# Designing a nanobody against rat CCL20

The target is rat C-C motif chemokine 20 (CCL20), a small secreted protein that attracts immune cells. The binding site combines its N-terminal segment, an acidic loop and part of its beta sheet.

Target sequence: SNFDCCLTYTKNVYHHARNFVGFTTQMADEACDINAIIFHLKSKRSVCADPKQIWVKRILHLLSLRTKKM

Starting nanobody: QVQLQESGGGLVQPGGSLRLSCAASGFTVRDYRMSWVRQAPGEGREWVSFIRWDGSRTYYADSVKGRFTIARDNVKNTLYLLMDSLKSDDTAVYYCAKDETDDDGFLRTYWGQGTQVTVSS

Here is the predicted structure of the unmutated complex.
Amino acid sequence: SNFDCCLTYTKNVYHHARNFVGFTTQMADEACDINAIIFHLKSKRSVCADPKQIWVKRILHLLSLRTKKM
Amino acid sequence: QVQLQESGGGLVQPGGSLRLSCAASGFTVRDYRMSWVRQAPGEGREWVSFIRWDGSRTYYADSVKGRFTIARDNVKNTLYLLMDSLKSDDTAVYYCAKDETDDDGFLRTYWGQGTQVTVSS
């Protein structure tokens, strides 16, 4: 969303995509200071993740497989 | 406890000016990204402006560029929105917002109660 900006990244590492329903990409620009992947959870919370982290790339891949199987 | 209290709204004629204030408590405004957001009747919330925690960067929605100025007073712990050349489309409730990412990496936004701005002839 236009008013949601991650300021830092989670220190947690997630190994499974089962609680993630999707994601939003945040680009560093005038509105937001850093690049981030904002993962959206089934609980309706959002977690801020570093796009450079391997676990983040893996979760993005796992989420893409859900869409491909549909 | 984080609290945000907006004031300074009111009824103004087109072309008029207002200064909105947002008094903050429970945190120091200089340490956080601070934002103004507005909501017109029957519409979603629209980001108006933000100021980076170090003051180095400000952002304005295209609809308000050149007319609105975000500023802060770190001594008074207060955020301001200076609004000039007001138009009827600026009629909305204006909210002050504090964005943060908590220790676990989750997004959190704190909102004030809002102040009404009405631009009408």
């Amino acid at each position: 969303s236009n008013f949601d900006c991650c300021l830092t990244y989670t220190k947690n590492v997630y190994h499974h995509a089962r609680n993630f329903v999707g994601f939003t990409t945040q680009m560093a620009d005038e509105a937001c200071d850093i690049n981030a992947i904002i993962f959206h959870l089934k609980s309706k919370r959002s977690v801020c993740a570093d796009p450079k982290q391997i676990w983040v790339k893996r979760i993005l891949h796992l989420l893409s497989l859900r869409t491909k199987k549909m | 406890q984080v609290q945000l209290q907006e004031s300074g709204g009111g009824l103004v004629q087109p072309g008029g000016s207002l200064r909105l204030s947002c008094a903050a408590s429970g945190f120091t405004v200089r340490d956080y990204r601070m934002s103004w957001v507005r909501q017109a009747p029957g519409e979603g919330r629209e980001w108006v402006s933000f100021i980076r925690w170090d003051g180095s960067r400000t952002y304005y929605a295209d609809s308000v560029k050149g007319r609105f100025t975000i500023a802060r007073d770190n001594v008074k712990n207060t955020l301001y929105l200076l609004m000039d050349s007001l138009k009827s489309d600026d009629t909305a409730v204006y909210y002050c917002a504090k964005d943060e990412t908590d220790d676990d990496g989750f997004l959190r936004t704190y909102w004030g109660q809002g102040t009404q701005v009405t631009v009408s002839s």

All structures and binding outcomes here are computed, not measured. Residues are numbered sequentially along each chain, without an antibody numbering scheme.

In the starting model, the binder's CDR3 loop lies against the sheet, where Gly105 and Leu107 make backbone hydrogen bonds and Phe106 covers target Leu41 and Val47. Binder Arg33 in CDR1 and several CDR2 residues meet the acidic loop, with Arg52 forming a salt bridge to target Asp33. Framework residues Trp47 and Trp111 rest against target Phe3.

Each trial mutates the best design so far, called the reference, and is compared with it.

## Trial 1: R57K and L107H

Should R57K and L107H go into the affinity-maturation round? No; they are predicted to undermine binding.

In the reference, Arg57 lies against target Glu30, and Leu107 nestles among target Cys6, Ile38, Ser46 and Cys48. The variant cannot be placed reliably, so its contacts are unknown. Histidine may be a poor substitute for an aliphatic chain on this largely nonpolar patch, though the trial does not separate the mutations.

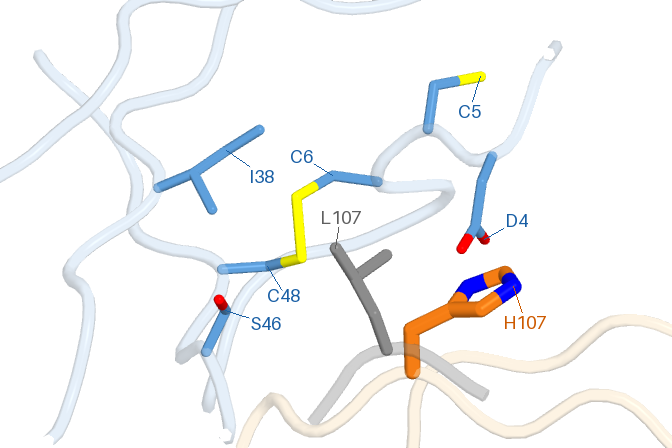
L107H beside target Cys6, Ile38 and Cys48, with the old side chain in gray, the new one in orange and target residues in blue. Dashes in these pictures mark polar contacts in a single prediction; the text follows the consensus of the predictions, so the two can differ.

## Trial 2: R57Q, D99N, G105K and F106W

Would R57Q, D99N, G105K and F106W tighten or loosen the grip on the target? Loosen it, the prediction says.

Binder Gly105 bonds backbone to backbone with target Cys48, and Phe106 lies across the same strand. Enlarging both could crowd this close approach, but no dependable pose confirms it. Changing Arg57, or Asp99 at the fringe of target Phe3 and Leu7, may also contribute.

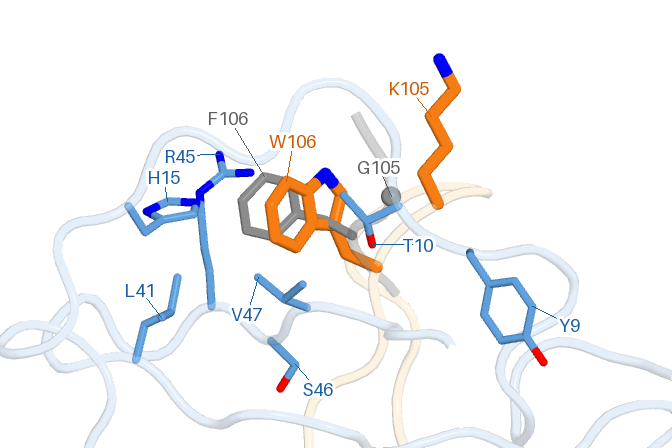
F106W and G105K with target Tyr9, Thr10, Leu41 and Val47.

## Trial 3: R57K and F106Y

Would R57K and F106Y make the binder better? Probably not; predicted binding looks unchanged, and the reference stays.

Tyr106 keeps phenylalanine's contacts with target Leu41, Arg45 and Val47, though not Ser46, so a similar ring seems acceptable. Lys57 gives up the contact with target Glu30 at no evident cost, which points to L107H as the likelier problem in trial 1.

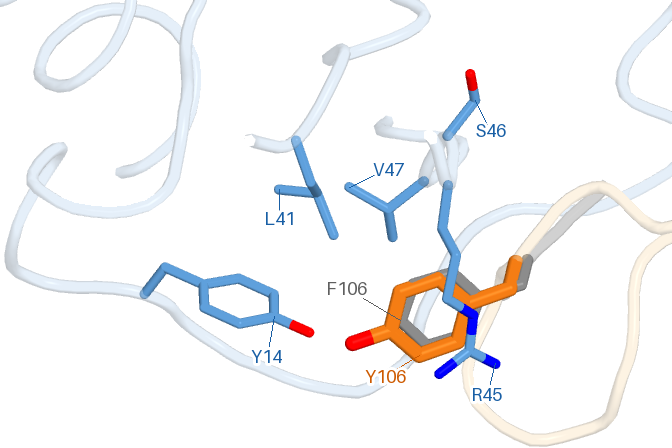
F106Y with target Leu41, Arg45, Ser46 and Val47.

## Trial 4: F50M, D102S, G105M and F106L

Should F50M, D102S, G105M and F106L be taken into affinity maturation? No; modelled binding weakens.

The set removes the binder's Phe50 ring from target Glu30 and Ala31, its Phe106 ring from the sheet, and Asp102's salt bridge to target Arg45. It also adds bulk at Gly105. With the new arrangement uncertain, no single change can take the blame.

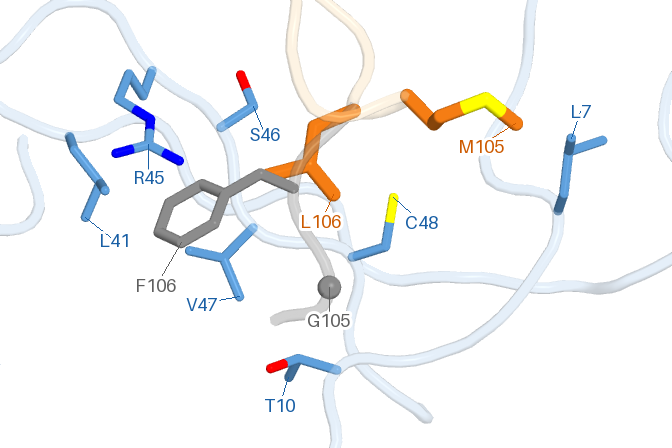
F106L and G105M with target Thr10, Leu41, Val47 and Cys48.

## Trial 5: G105L and L107F

Would G105L and L107F strengthen or weaken the hold on the target? They are expected to weaken it.

Both original residues pair with the target's backbone, at Cys48 and Ser46 respectively. A branched side chain in place of glycine and a rigid ring in place of leucine might obstruct that pairing, although the model settles on no clear pose.

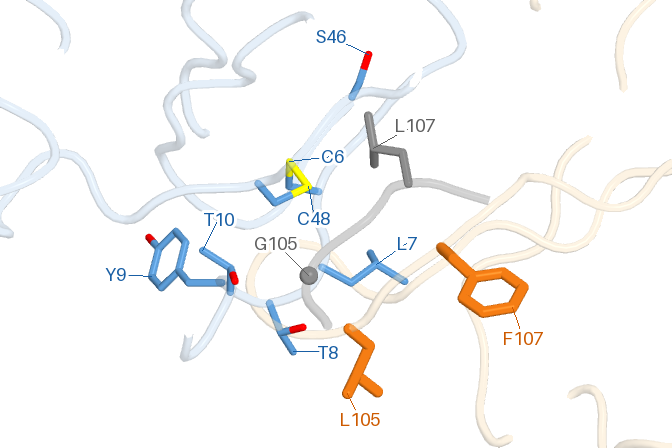
L107F and G105L, overlaid on the reference pose, with target Cys6, Thr10, Ser46 and Cys48.

## Trial 6: R33W and F106Y

Would R33W and F106Y improve the binder? Probably not; it looks worse in the prediction.

Binder Arg33 touches target Cys5 and donates a hydrogen bond to the backbone of target Ala31, a reach that tryptophan may not reproduce. The variant's contacts are unresolved, but F106Y is tolerated in trial 3, so suspicion falls on R33W.

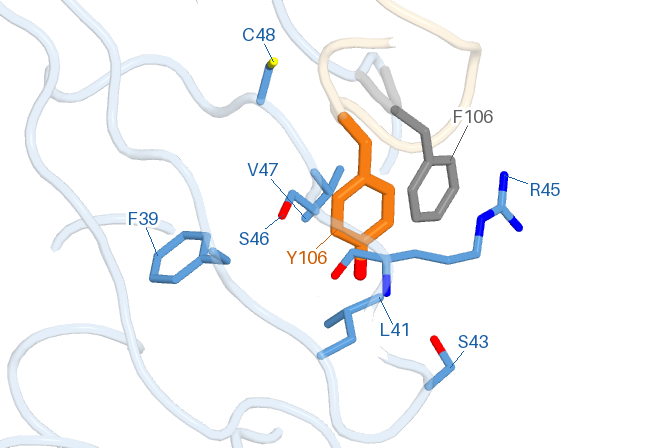
F106Y, overlaid on the reference pose, with target Leu41, Arg45 and Val47.

## Trial 7: Y59M and G105Y

Do Y59M and G105Y belong in the affinity-maturation round? No; they appear to reduce computed binding.

The binder loses the Tyr59 ring beside target Glu30 and Ala31, and no trustworthy pose emerges. Lysine, methionine, leucine and tyrosine at binder position 105 all occur in poorer designs. Glycine's small size or backbone flexibility may therefore matter, though it is never changed alone.

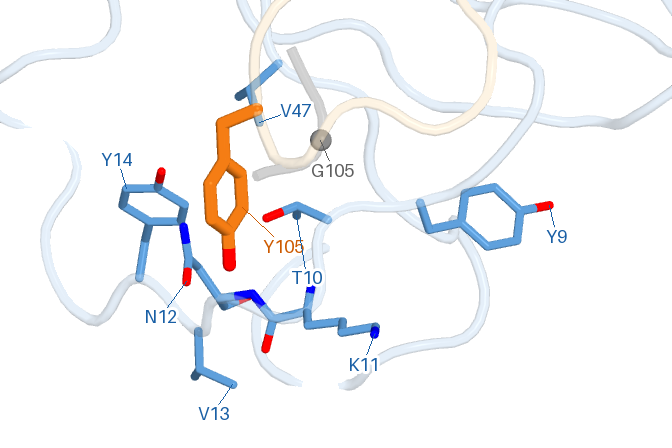
G105Y, overlaid on the reference pose, with target Tyr9, Thr10, Asn12 and Val47.

## Trial 8: R33Y and E100V

Would R33Y and E100V tighten or loosen the grip? Loosen it, according to the model.

Binder Glu100 only grazes target Leu7, whereas Arg33 bonds to the acidic loop. The variant's placement is uncertain, but a second setback with an aromatic residue at 33 suggests that arginine's flexibility and positive charge suit this spot.

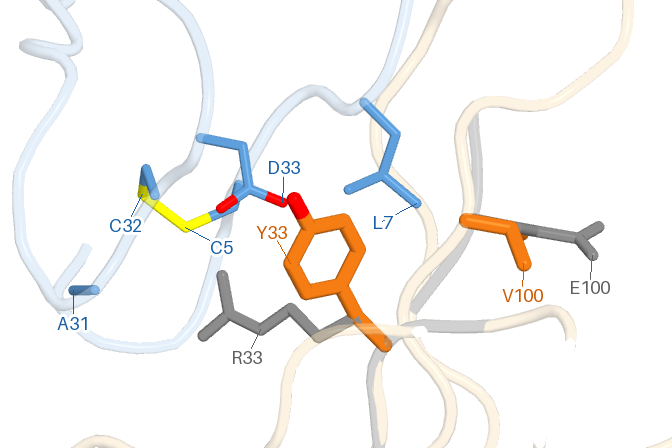
R33Y and E100V, overlaid on the reference pose, with target Cys5, Leu7 and Ala31.

## Trial 9: G55R and D99Q

Would G55R and D99Q make the binder better? Probably, yes; predicted binding improves, and both enter the reference.

Where Asp99 merely brushes the target, Gln99 hydrogen-bonds to target Asp4 and the backbone of Phe3. Glutamine is longer, can donate hydrogen bonds and removes a negative charge near an acidic residue, so it plausibly explains the gain. Binder position 55 has no lasting contact before or after, though an indirect effect remains possible.

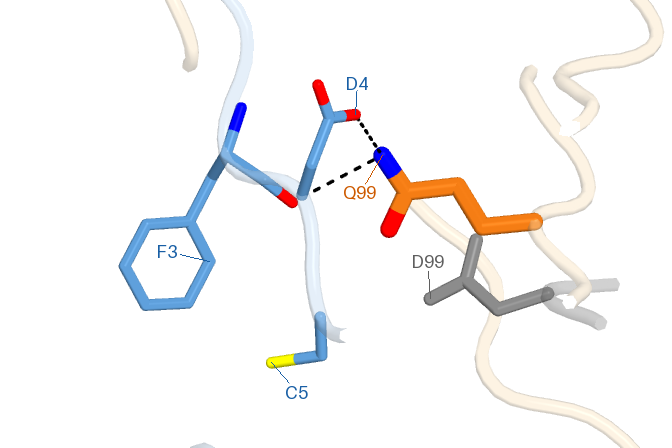
D99Q with target Phe3, Asp4 and Cys5.

## Trial 10: F50Y and Y59A

Should F50Y and Y59A go into the affinity-maturation round? They are optional; modelled binding seems unaffected, and neither is carried forward.

Tyr50 keeps the contact with target Ala31 and adds a hydrogen bond to the backbone of Glu30. Ala59 loses tyrosine's faint contact with those same residues. A gain and a loss may cancel, or both may be negligible.

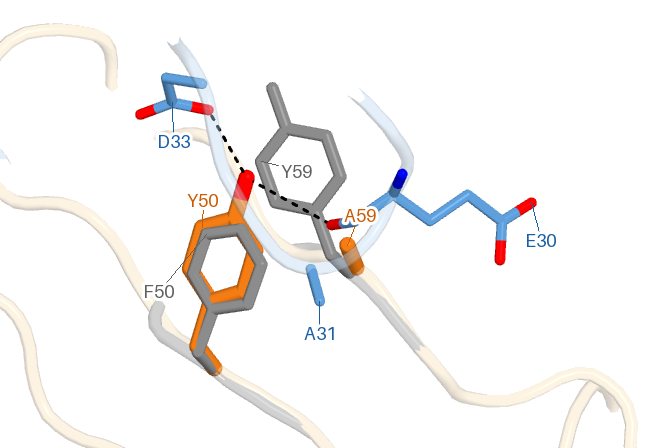
F50Y and Y59A with target Glu30, Ala31 and Asp33, the old binder overlaid on the new pose.

## Trial 11: D31Y, Y32T, D103I and L107R

Would D31Y, Y32T, D103I and L107R tighten or loosen the grip on the target? Tighten it, the model predicts, and this design becomes the reference.

Arg107 retains leucine's contacts with target Asp4, Cys6, Ile38 and Cys48 and its backbone bond to Ser46. It adds a salt bridge to Asp4 and hydrogen bonds to Ser46 and the Asp4 backbone. Its aliphatic stem apparently does leucine's job while its charged tip finds polar partners.

Elsewhere, binder Arg33 gains contact with target Leu7, and Thr101 with target Leu7 and Thr8, while Gln99 loses its bond to Asp4. Binder positions 31, 32 and 103 make no persistent contact before or after, leaving L107R the likeliest contributor, though it is not isolated.

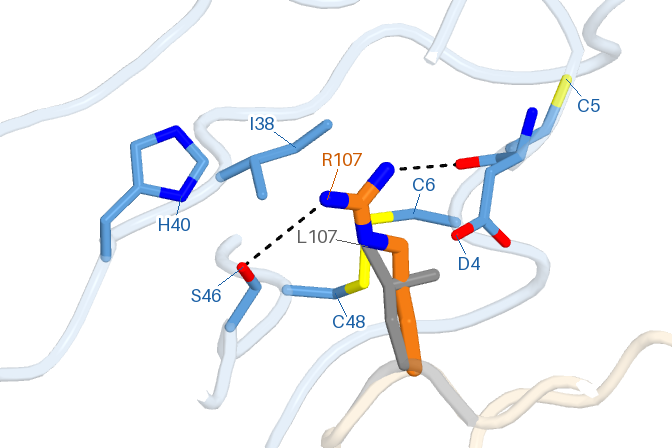
L107R with target Asp4, Cys6, Ile38, Ser46 and Cys48.

## Trial 12: V29L and D102N

Would V29L and D102N make a better binder? Probably, yes; computed binding improves, and the reference takes on both.

Asn102 gives up the salt bridge to target Arg45, and binder position 29 stays out of the interface. However, Ile103 now rests against target Lys11 and pairs with its backbone, and Phe50 reaches target Phe3. Arg33 loses contact with target Cys5, and Arg107 its backbone bond to target Ser46. CDR3 may be settling more favorably, but contacts at the mutated positions do not explain the gain.

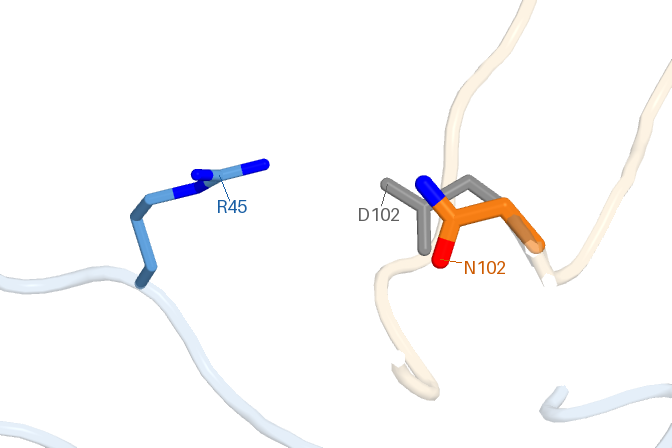
D102N with target Arg45.

## Trial 13: T32Y, Q99D, N102D and I103E

Should T32Y, Q99D, N102D and I103E go into affinity maturation? No; they are predicted to undermine binding severely.

The mutations replace Gln99, bonded to target Phe3, and Ile103, paired with target Lys11, along with two residues lacking stable contacts. No reliable pose results. The added negative charge in CDR3 could repel target Asp4 or alter the loop's shape.

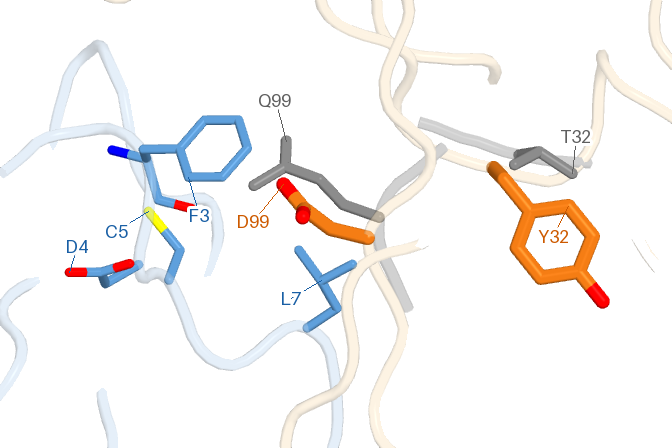
Q99D and T32Y with target Phe3, Asp4, Cys5 and Leu7.

## Trial 14: R33L and F106K

Would R33L and F106K firm up or loosen the grip? Loosen it greatly, by the model's estimate.

Leu33 cannot make arginine's side-chain hydrogen bond to target Ala31. Lys106 exchanges an aromatic ring for a positive charge at a position facing target Leu41, Val47 and the likewise positive Arg45. Either could be costly, and the variant's contacts cannot be established.

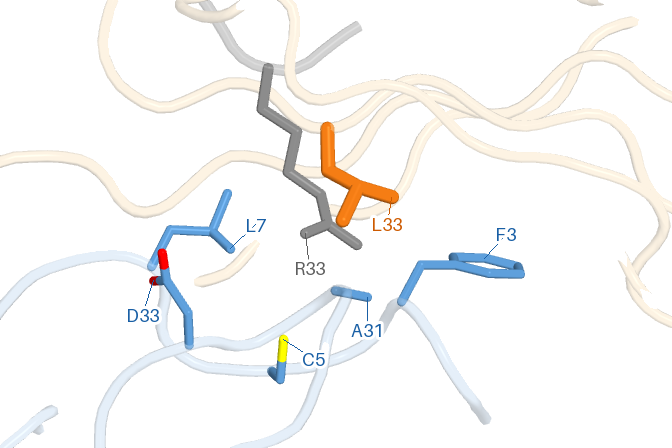
R33L with target Cys5, Leu7, Ala31 and Asp33.

## Trial 15: R57T and R107L

Would R57T and R107L make the binder better? Probably not; predicted binding looks far worse.

Leu107 still fits against target Cys6, Ile38 and Cys48 and regains the backbone bond to Ser46, but the salt bridge and hydrogen bond to Asp4 disappear. Nearby contacts rearrange, with Arg33 trading target Leu7 for Cys5 and Phe50 leaving target Phe3. Thr57 loses only glancing contacts with target Asp29 and Glu30, so the missing arginine tip at 107 is the more plausible cause.

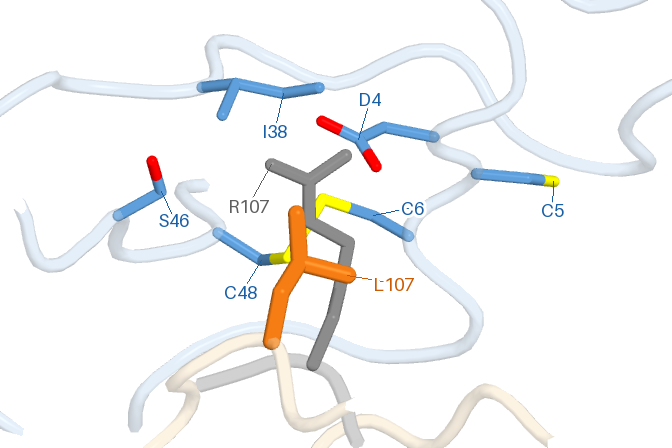
R107L with target Asp4, Cys6, Ile38, Ser46 and Cys48.

## Trial 16: R33H and R107G

Should R33H and R107G join the affinity-maturation round? No; binding is expected to fall sharply.

Gly107 has no side chain to cover target Cys6 and Ile38 or reach Asp4. His33 is shorter than arginine and mostly neutral, so it may miss target Ala31. These are chemical inferences, since the model finds no convincing placement.

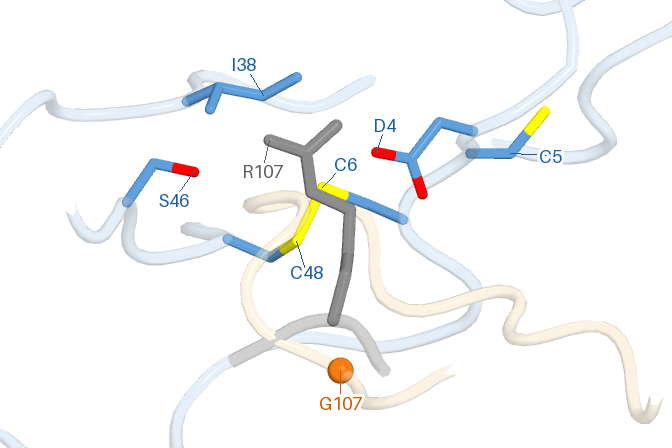
R107G, overlaid on the reference pose, with target Asp4, Cys6, Ile38 and Cys48.

## Trial 17: R33H, R52K, Y59N and R107E

Would R33H, R52K, Y59N and R107E tighten or loosen the grip? Loosen it by a wide margin, the prediction indicates.

Glu107 would put a negative charge beside target Asp4, turning attraction into repulsion. The other mutations alter the binder's partners for target Ala31, Asp33 and Phe3. The pose is too uncertain to show which contacts survive.

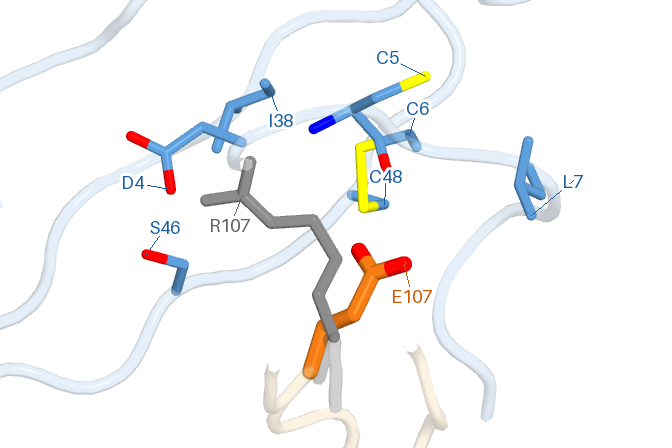
R107E with target Asp4, Cys6, Ile38 and Ser46.

## Trial 18: Y59G and I103L

Would Y59G and I103L improve the binder? Probably not; it looks much worse in the model.

Gly59 loses tyrosine's contact with target Phe3, while Leu103 loses the pairing with target Lys11 and only skims Thr10. The binder shifts, breaking the bonds from Gln99 and Thr101 to the target's backbone. New contacts, including a salt bridge from binder Arg33 to target Asp33, apparently do not compensate. Either mutation could be responsible: Y59A is tolerated in trial 10, but alongside F50Y and before Tyr59 engages Phe3.

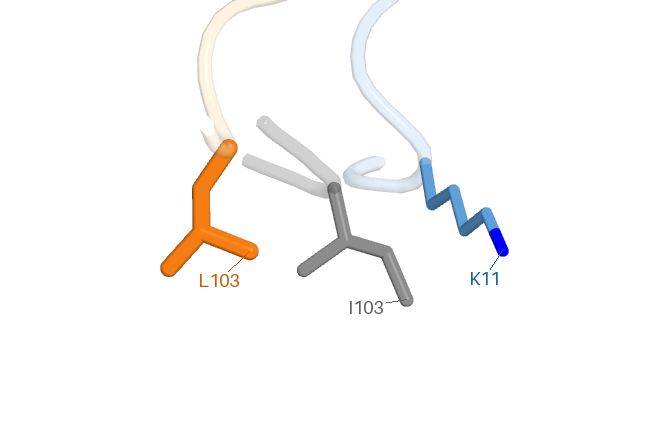
I103L with target Lys11.

## What this target wants from a binder

The best design comes from trial 12 and carries V29L, D31Y, Y32T, G55R, D99Q, D102N, D103I and L107R. It is predicted to bind far better than the starting nanobody, with moderate confidence in its interface.

Its sequence: QVQLQESGGGLVQPGGSLRLSCAASGFTLRYTRMSWVRQAPGEGREWVSFIRWDRSRTYYADSVKGRFTIARDNVKNTLYLLMDSLKSDDTAVYYCAKQETNIDGFRRTYWGQGTQVTVSS

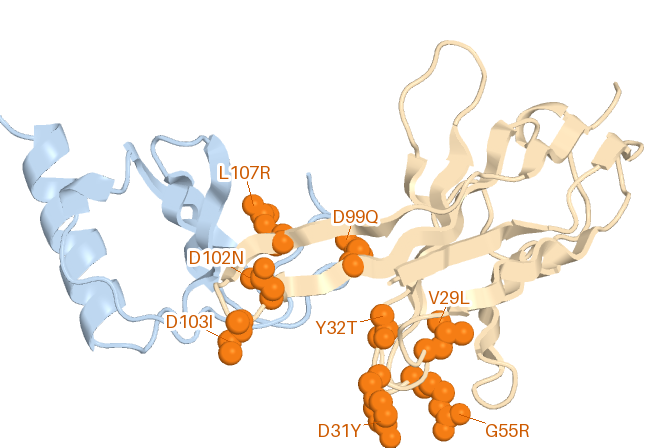
The whole complex, with the target in pale blue, the binder in pale orange and side chains that differ from the start as orange spheres.

The predictions most clearly favor arginine at binder position 107, combining nonpolar contact around target Cys6 and Ile38 with a charge for Asp4. Beside it, they favor glycine at 105 for backbone pairing and phenylalanine, or possibly tyrosine, at 106 to cover the sheet.

Along the target's N-terminal segment, the preferred model uses binder Gln99, Thr101, Ile103 and Asp104 for hydrogen bonds, and the rings of Trp47, Phe50 and Tyr59 to surround target Phe3. At the acidic loop, it keeps long, positive side chains at binder positions 33 and 52.

Because the mutations come in groups, these individual preferences remain inferences. Taken together, the predictions argue against bulk at 105, a nonaromatic residue at 106, replacing Arg33 or Arg107, changing Tyr59 and Ile103 together, and adding acidic residues to CDR3, especially where it faces target Asp4.